Client: The target is chorismate mutase from Chloroflexota, an enzyme in aromatic amino acid synthesis, and the binder is an 82-residue minibinder. These are the two chains.

Target: MKPPAHSDPALALDALRTRIDEIDRRLVDLLNERARASLEIGLLKAEDRGKVYVPEREVMVYSNILSANRGPLPDNSLKNIYDHIIAESRALQHARKPGDR

Starting binder: SRSLKNLTPAEKEQLMREFAAKLKLQKIFEEEIATGKGGPDTEERLEIAKEMYEAPKEKVEKEVGKKEADEAIREAEEEAAQ

Backbone model:
Amino acid sequence: MKPPAHSDPALALDALRTRIDEIDRRLVDLLNERARASLEIGLLKAEDRGKVYVPEREVMVYSNILSANRGPLPDNSLKNIYDHIIAESRALQHARKPGDR
Amino acid sequence: SRSLKNLTPAEKEQLMREFAAKLKLQKIFEEEIATGKGGPDTEERLEIAKEMYEAPKEKVEKEVGKKEADEAIREAEEEAAQ
């Protein structure tokens, strides 16, 4: 029997921080997986010449994440996070195009 | 005759959650505009969200009835107000 640090808040805090650190590694992996998919989409659009896309897709992404959200993160907080995720994906795609500034 | 009339309770709940998400998103964009937090794209995003909401709303009303669609809208508005 190994009860958690029932009498020592510092040990309980350390355990929660370790758990957050592990979650953060998974988040980084997922964000980079998402970024790779976004770059592949950008390459396909470059081959398709001049197809500029997609305020509708971005609104769909926001709708999808709100539909999936079961908390405790509030909807507007999740949306704010995705504002940054989408902005960084655009910046990454832009930086990879030949001749762009 | 329409596939939406044959939905299971779980499928109806998922449809209503997706419905509610679009309404919540409109409300978020409206609040960003009203408080000055929005950027130049926010008004365009709001208009797109409205269009994405209205087409499914019409389909749901035709398939399951206006009463059920209005109940889902009220529930989504209550959640967004919290």

How does the starting design sit?

Consultant: Structures and binding effects here are all computed, not measured. The binder lays two helices against the target's helical surface between Pro55 and Asp83. On binder helix 1, Leu25 packs on the target's Tyr62, Ser63 and Leu66, with Ala21 beside it on Leu66 and Ser67. Ile28 and Phe29 reach Lys79, while Lys24 and Glu32 form salt bridges with Asp75 and Lys79. On binder helix 2, Ile48 packs on Pro55, Glu56 and Val59, Met52 on Val59 and Met60, and Arg45 pairs with Glu58. This design is the first reference.

Client: The first variant carries L25F and R45A. Leu25 sits mid-helix 1 on Tyr62, Ser63 and Leu66; Arg45 bridges to Glu58 and packs on Val59. What happens?

Consultant: Computed binding goes down sharply, so the reference stays. The model finds no dependable placement for this binder, which leaves no new contacts to read. Losing the Arg45 charge and putting a bulkier ring at 25 could both contribute, but the pair can't be separated.

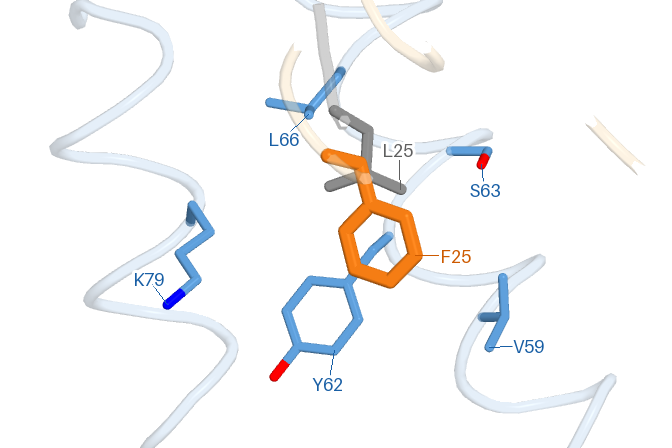
L25F in close-up, with the old side chain gray, the new one orange and target residues Val59, Tyr62, Ser63, Leu66 and Lys79 blue. Each close-up shows one of several predicted models, with close polar atoms joined by dashes; some don't hold up in repeat predictions, and the text doesn't count them.

Client: Next come A21G and R45E, from the same reference. Ala21 packs on Leu66 and Ser67, and Arg45 still has its bridge to Glu58.

Consultant: This variant ranks higher, by a plain margin, and both swaps enter the reference. Gly21 now only grazes Ser63, Leu66 and Ser67. Glu45 hydrogen-bonds to the target's Tyr53 and packs on Val59, though it sits near the like-charged Glu58. Nearby, the backbone of Arg17 gains a hydrogen bond to Ser67, and Leu25 reaches Val59. A smaller residue at 21 may allow a closer approach, but the gain belongs to the pair.

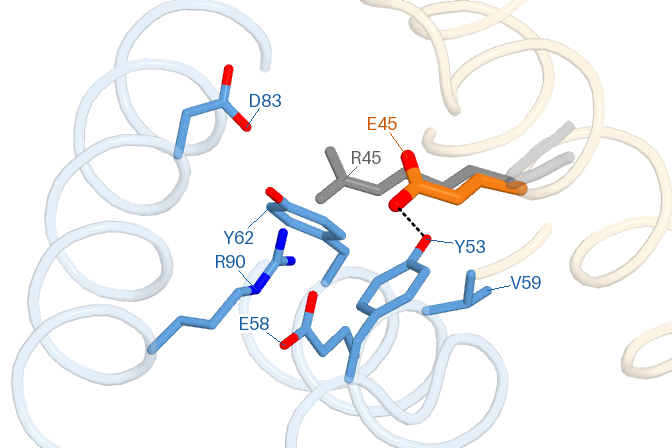
R45E in close-up, with target residues Tyr53, Glu58, Val59, Tyr62, Asp83 and Arg90.

Client: Now E45L, M52Q and K67E together. Glu45 has the contacts you just described, Met52 packs on Val59 and Met60, and Lys67, on helix 3, has no steady target contact.

Consultant: The trio is expected to enhance affinity by a large margin, and all three swaps are carried forward. Leu45 packs on Val59 and no longer brings a negative charge near Glu58. The Gln52 side chain hydrogen-bonds to the backbone of Glu56 and still packs on Val59. Glu67 touches nothing on the target. A greasy residue facing Val59 is a sensible inference for part of the gain, but no single swap can claim it.

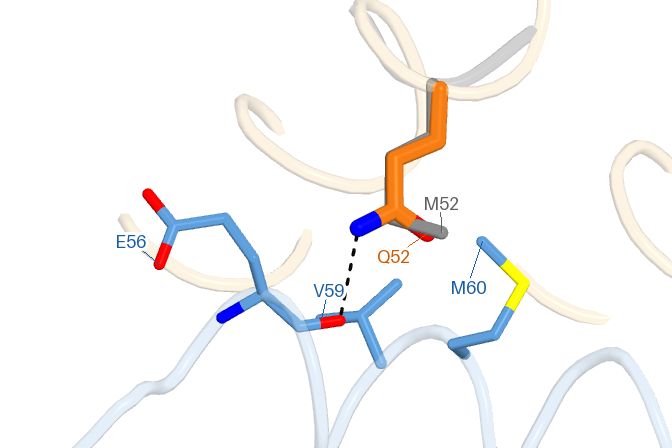
M52Q in close-up, with target residues Glu56, Val59 and Met60.

Client: What about K24E, L45G and Q52M? Lys24 packs on Leu66 and Asp75 and bridges to Asp75, Leu45 covers Val59, and Gln52 holds the Glu56 backbone.

Consultant: Together they are predicted to be strongly deleterious, and the reference is unchanged. Again the model can't place the binder reliably. The likeliest culprit on charge alone is K24E, which would set a negative side chain by Asp75, but all three swaps change contact residues.

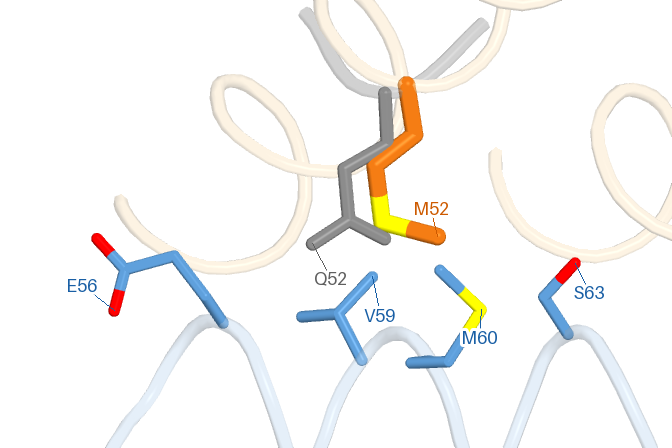
Q52M in close-up, with target residues Glu56, Val59, Met60 and Ser63.

Client: The next variant has R17M and L25Q. Arg17 packs on the target's Arg70 despite the like charge, and its backbone bonds to Ser67. Leu25 now covers Val59, Tyr62, Ser63 and Leu66.

Consultant: Predicted binding is much reduced, and neither swap is kept. No trustworthy pose emerges. Gln25 would put a polar group where the reference buries a hydrophobic one, a plausible reason, although R17M may also play a part.

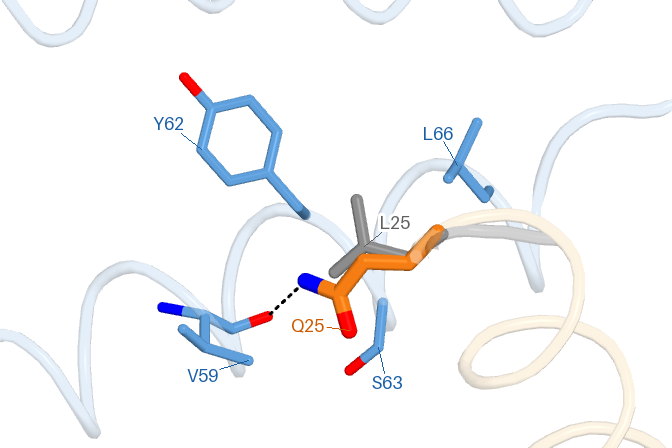
L25Q in close-up, with target residues Val59, Tyr62, Ser63 and Leu66.

Client: Then two aromatics on helix 2: L45W and I48Y. Leu45 packs on Val59, and Ile48 on Pro55, Glu56 and Val59.

Consultant: The double swap ranks far lower, so Leu45 and Ile48 remain. The complex isn't confidently modelled. Two large rings may be too bulky for a surface that two aliphatic side chains cover, but which one does the harm is open.

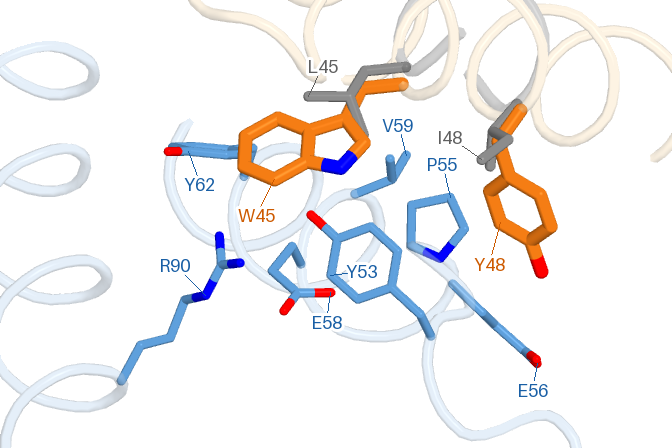
L45W and I48Y in close-up, with target residues Tyr53, Pro55, Glu56, Glu58, Val59, Tyr62 and Arg90.

Client: G38A is a single swap in the loop between helices 1 and 2, where Gly38 has no steady target contact.

Consultant: It is predicted to be neutral, and the reference keeps Gly38. Ala38 doesn't touch the target either, which fits the flat result. Elsewhere, binder Glu13 loses a salt bridge with the target's Arg70, at no visible cost.

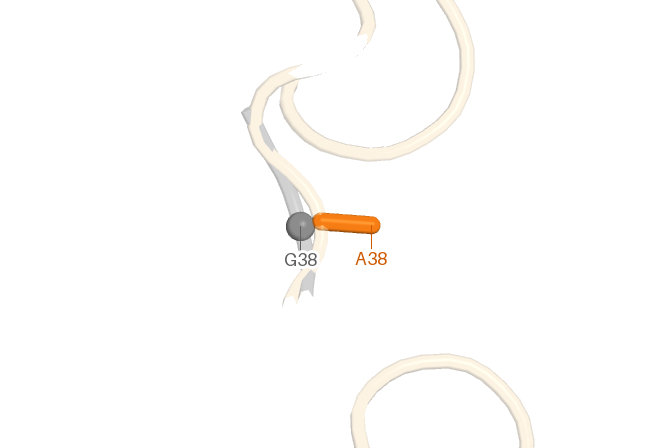
G38A in close-up, with no target residue near enough to be drawn.

Client: Next, A49G and Q52D on helix 2. Ala49 brushes Val59, and Gln52 has its hydrogen bond to the Glu56 backbone plus packing on Val59.

Consultant: Computed binding drops a long way, and the variant is set aside. Gly49 still brushes Val59, but Asp52 has no steady target contact. Asp is shorter than Gln and charged, so it probably can't replace Gln's contacts; a share for A49G can't be excluded.

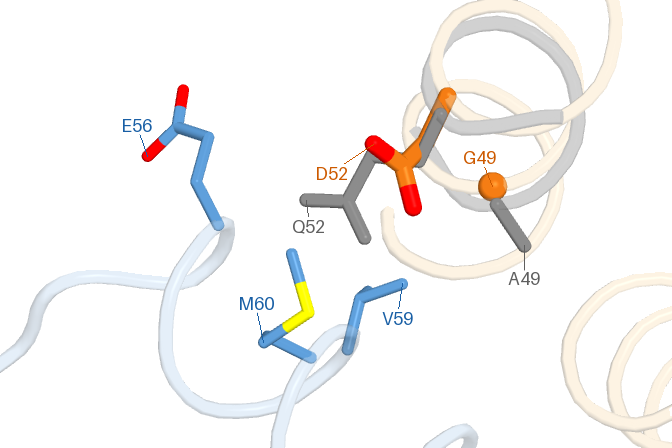
Q52D and A49G in close-up, with target residues Glu56, Val59 and Met60.

Client: G21H changes one residue on helix 1. Gly21 lies lightly against Ser63, Leu66 and Ser67.

Consultant: This swap is expected to reduce affinity severely, and Gly21 stays. The binder no longer has a reliable predicted placement. The imidazole ring is far larger than glycine's hydrogen, so crowding is the natural inference.

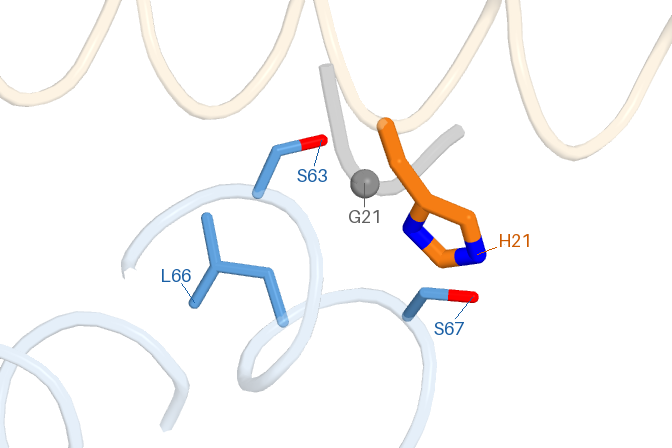
G21H in close-up, with target residues Ser63, Leu66 and Ser67.

Client: And I48F alone? Ile48 packs on Pro55, Glu56 and Val59.

Consultant: Predicted to be highly deleterious; Ile48 is retained. Phe48 keeps Pro55 and Glu56 but loses Val59. The flat ring seems a poorer fit here than the compact, branched isoleucine.

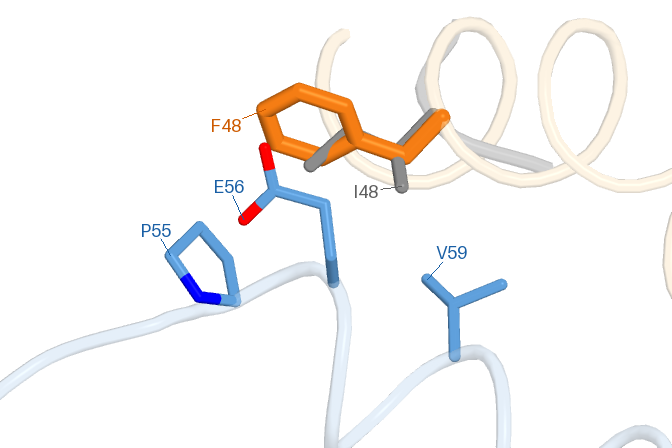
I48F in close-up, with target residues Pro55, Glu56 and Val59.

Client: L25M keeps position 25 hydrophobic. Leu25 touches Val59, Tyr62, Ser63 and Leu66.

Consultant: Even so, the variant ranks far lower, and Leu25 stays in the reference. Met25 holds Tyr62 and Leu66 and adds Lys79, but gives up Val59 and Ser63. Methionine's longer, unbranched and more flexible chain may cover this patch less well.

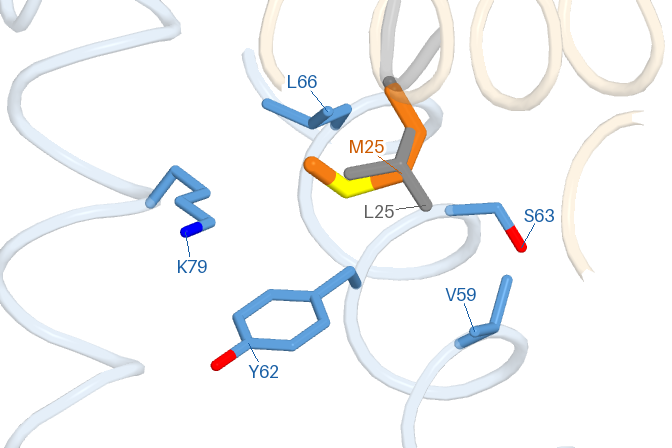
L25M in close-up, with target residues Val59, Tyr62, Ser63, Leu66 and Lys79.

Client: Now a triple: E18D, G21I and Q52R. Glu18 grazes Ser67, Gly21 lies lightly on Ser63, Leu66 and Ser67, and Gln52 has its Glu56 and Val59 contacts.

Consultant: Predicted binding is strongly reduced, and the reference doesn't move. Ile21 packs on Leu66 and Ser67, yet the Arg17 backbone loses its bond to Ser67. Asp18 makes no steady contact, and Arg52 only skims Glu56, Val59 and Met60. Bulk at 21 may disturb its neighbors, though three swaps share the loss.

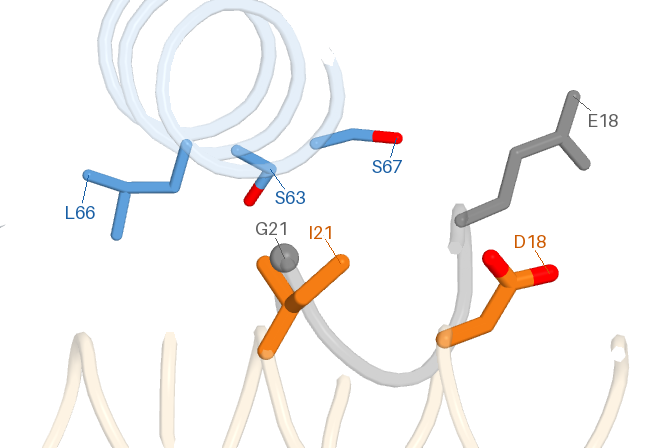
G21I and E18D in close-up, with target residues Ser63, Leu66 and Ser67.

Client: P56K falls late in helix 2, where Pro56 has no steady contact with the target.

Consultant: Predicted binding is improved, plainly though not hugely, and Lys56 joins the reference. It touches nothing on the target either, so direct contacts don't explain the gain. Proline fits poorly inside a helix and lysine fits well, so a steadier binder is a reasonable inference. The Glu13 bridge to Arg70 disappears here too, so that bridge looks dispensable.

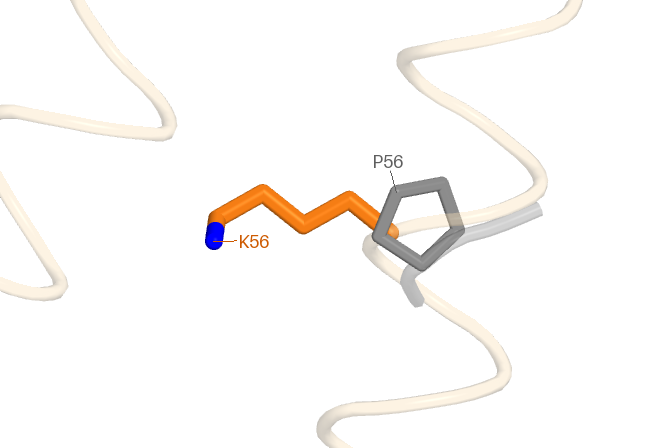
P56K in close-up, with no target residue near enough to be drawn.

Client: With Lys56 in place, L25I returns to position 25, where Leu25 still packs on Val59, Tyr62, Ser63 and Leu66.

Consultant: Predicted binding is essentially unchanged, so Leu25 is kept. Ile25 packs on Tyr62, Ser63, Leu66 and Lys79, trading away Val59. Both residues are branched aliphatics of the same size, which suits their near-equivalence.

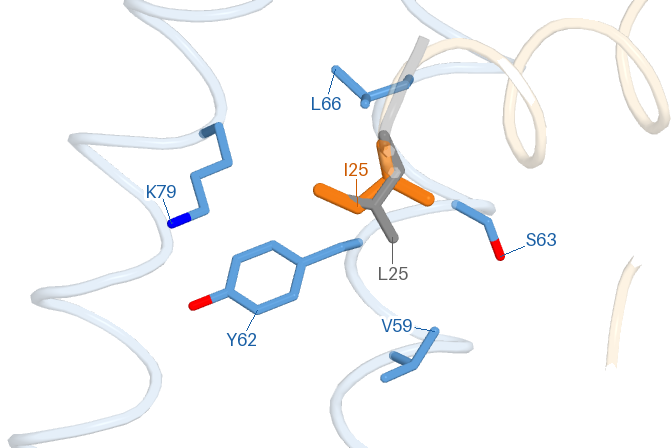
L25I in close-up, with target residues Val59, Tyr62, Ser63, Leu66 and Lys79.

Client: G21Y puts a large aromatic where Gly21 only skims Ser63, Leu66 and Ser67.

Consultant: It is predicted to be severely deleterious, and glycine remains. Tyr21 does pack on Leu66 and Ser67, but the Arg17 backbone loses its bond to Ser67 and Ile28 loses Asp75. The extra bulk likely costs more in neighboring contacts than it gains itself.

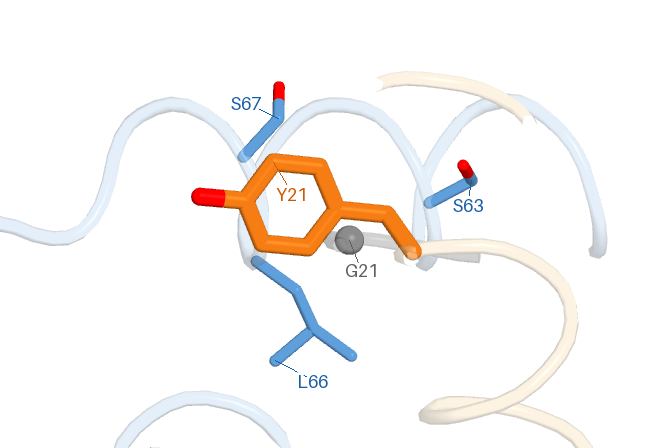
G21Y in close-up, with target residues Ser63, Leu66 and Ser67.

Client: E44D is a subtle one, early in helix 2. Glu44 just reaches Pro55.

Consultant: The model sees no real difference, and Glu44 stays by default. Asp44 has no steady target contact. The charge is the same and the lost touch was slight, so a neutral result is unsurprising.

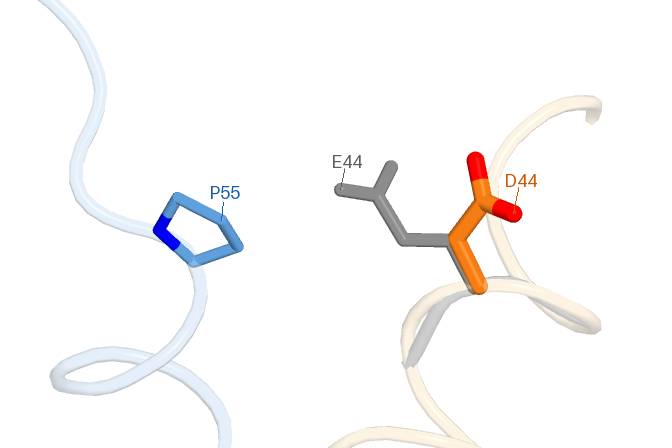
E44D in close-up, with target residue Pro55.

Client: F29D, on helix 1, replaces the ring that packs on Lys79.

Consultant: Computed binding falls steeply, and Phe29 is kept. Asp29 makes no steady contact, and the whole pose shifts: Leu25 loses Ser63 and Leu66, and the Arg17 backbone loses Ser67. Exchanging a large hydrophobic ring for a small charged group probably removes packing that helps hold the helix in place.

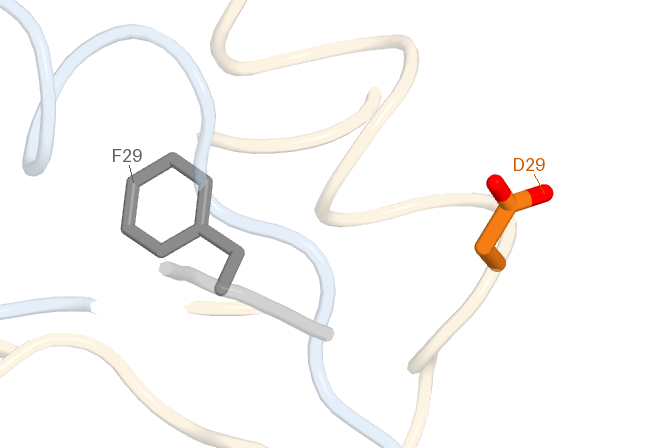
F29D in close-up, with the old binder laid onto the new pose and no target residue near enough to be drawn.

Client: Another triple: R17S, E18Y and K24Y. Arg17 bonds to Ser67 through its backbone and sits near Arg70, Glu18 grazes Ser67, and Lys24 packs on and bridges to Asp75.

Consultant: The variant ranks far lower, and none of it is adopted. New contacts do form: Ser17 hydrogen-bonds to Ser67, Tyr18 packs on Met60, and Tyr24 on Leu66 and Ser67. What goes missing is the salt bridge to Asp75, because tyrosine lacks lysine's positive charge. That may matter, but the swaps aren't isolated.

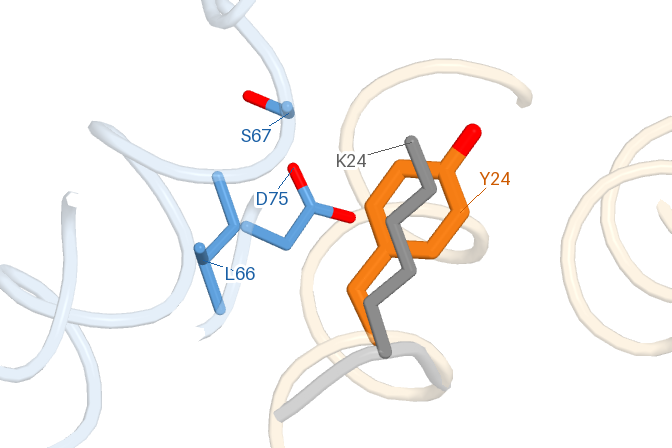
K24Y in close-up, with target residues Leu66, Ser67 and Asp75.

Client: Last, R17S and E18Y again, now with I48T. Lys24 is left alone, and Ile48 packs on Pro55, Glu56 and Val59.

Consultant: This one too is expected to reduce affinity greatly, so the reference stands. Thr48 keeps all three of Ile48's contacts, Tyr18 packs on Met60, and Ser17 merely brushes Ser67. The contacts don't clearly explain the size of the drop. Threonine is more polar than isoleucine, but R17S and E18Y are equally open to blame.

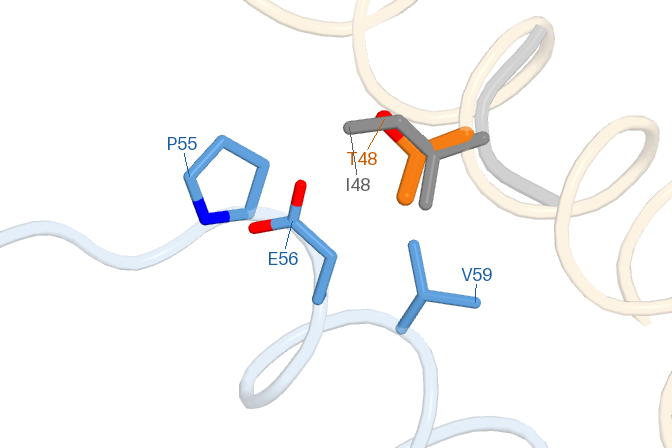
I48T in close-up, with target residues Pro55, Glu56 and Val59.

Client: So which design finishes on top?

Consultant: The P56K variant is the overall best, predicted to bind far better than the start. It differs by A21G, R45L, M52Q, P56K and K67E.

Final binder: SRSLKNLTPAEKEQLMREFAGKLKLQKIFEEEIATGKGGPDTEELLEIAKEQYEAKKEKVEKEVGKEEADEAIREAEEEAAQ

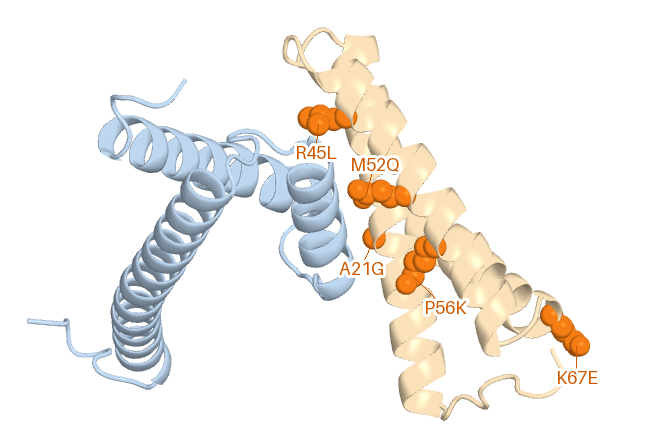
The whole final complex, with the target pale blue, the binder pale orange and the side chains that differ from the start shown as orange spheres.

Client: What does this target want from a binder, then?

Consultant: The predictions favor a hydrophobic core with polar contacts around it. Position 25 wants a branched aliphatic: Leu and Ile are equivalent, Met alone is much worse, and Phe and Gln fail in combinations. Position 48 favors Ile against Pro55, Glu56 and Val59; Phe alone fails, while the evidence against Tyr and Thr is mixed with other swaps. Phe29 should stay large and hydrophobic, at least not Asp.

Position 21 needs to be small. His and Tyr each fail alone, and Ile fails in company, but Gly's advantage over Ala is never isolated. Leu45 and Gln52 arrive together in a large gain, so a greasy residue facing Val59 and a side chain able to bond to the Glu56 backbone are good bets, not proven rules. Lys24 suits the acidic Asp75, and Arg17 is best left alone, though their replacements are tested only in combinations. Ile28 and Glu32 also make contacts, on Asp75 and Lys79 among others, but are never varied.

Away from the interface, Gly38 and Glu44 tolerate small changes, and replacing Pro56 in the helix helps without touching the target. The main things to avoid are bulk at 21, a flat ring at 48 and the loss of Phe29's packing. New contacts alone are no guarantee: Tyr21 gains some and still ranks far lower.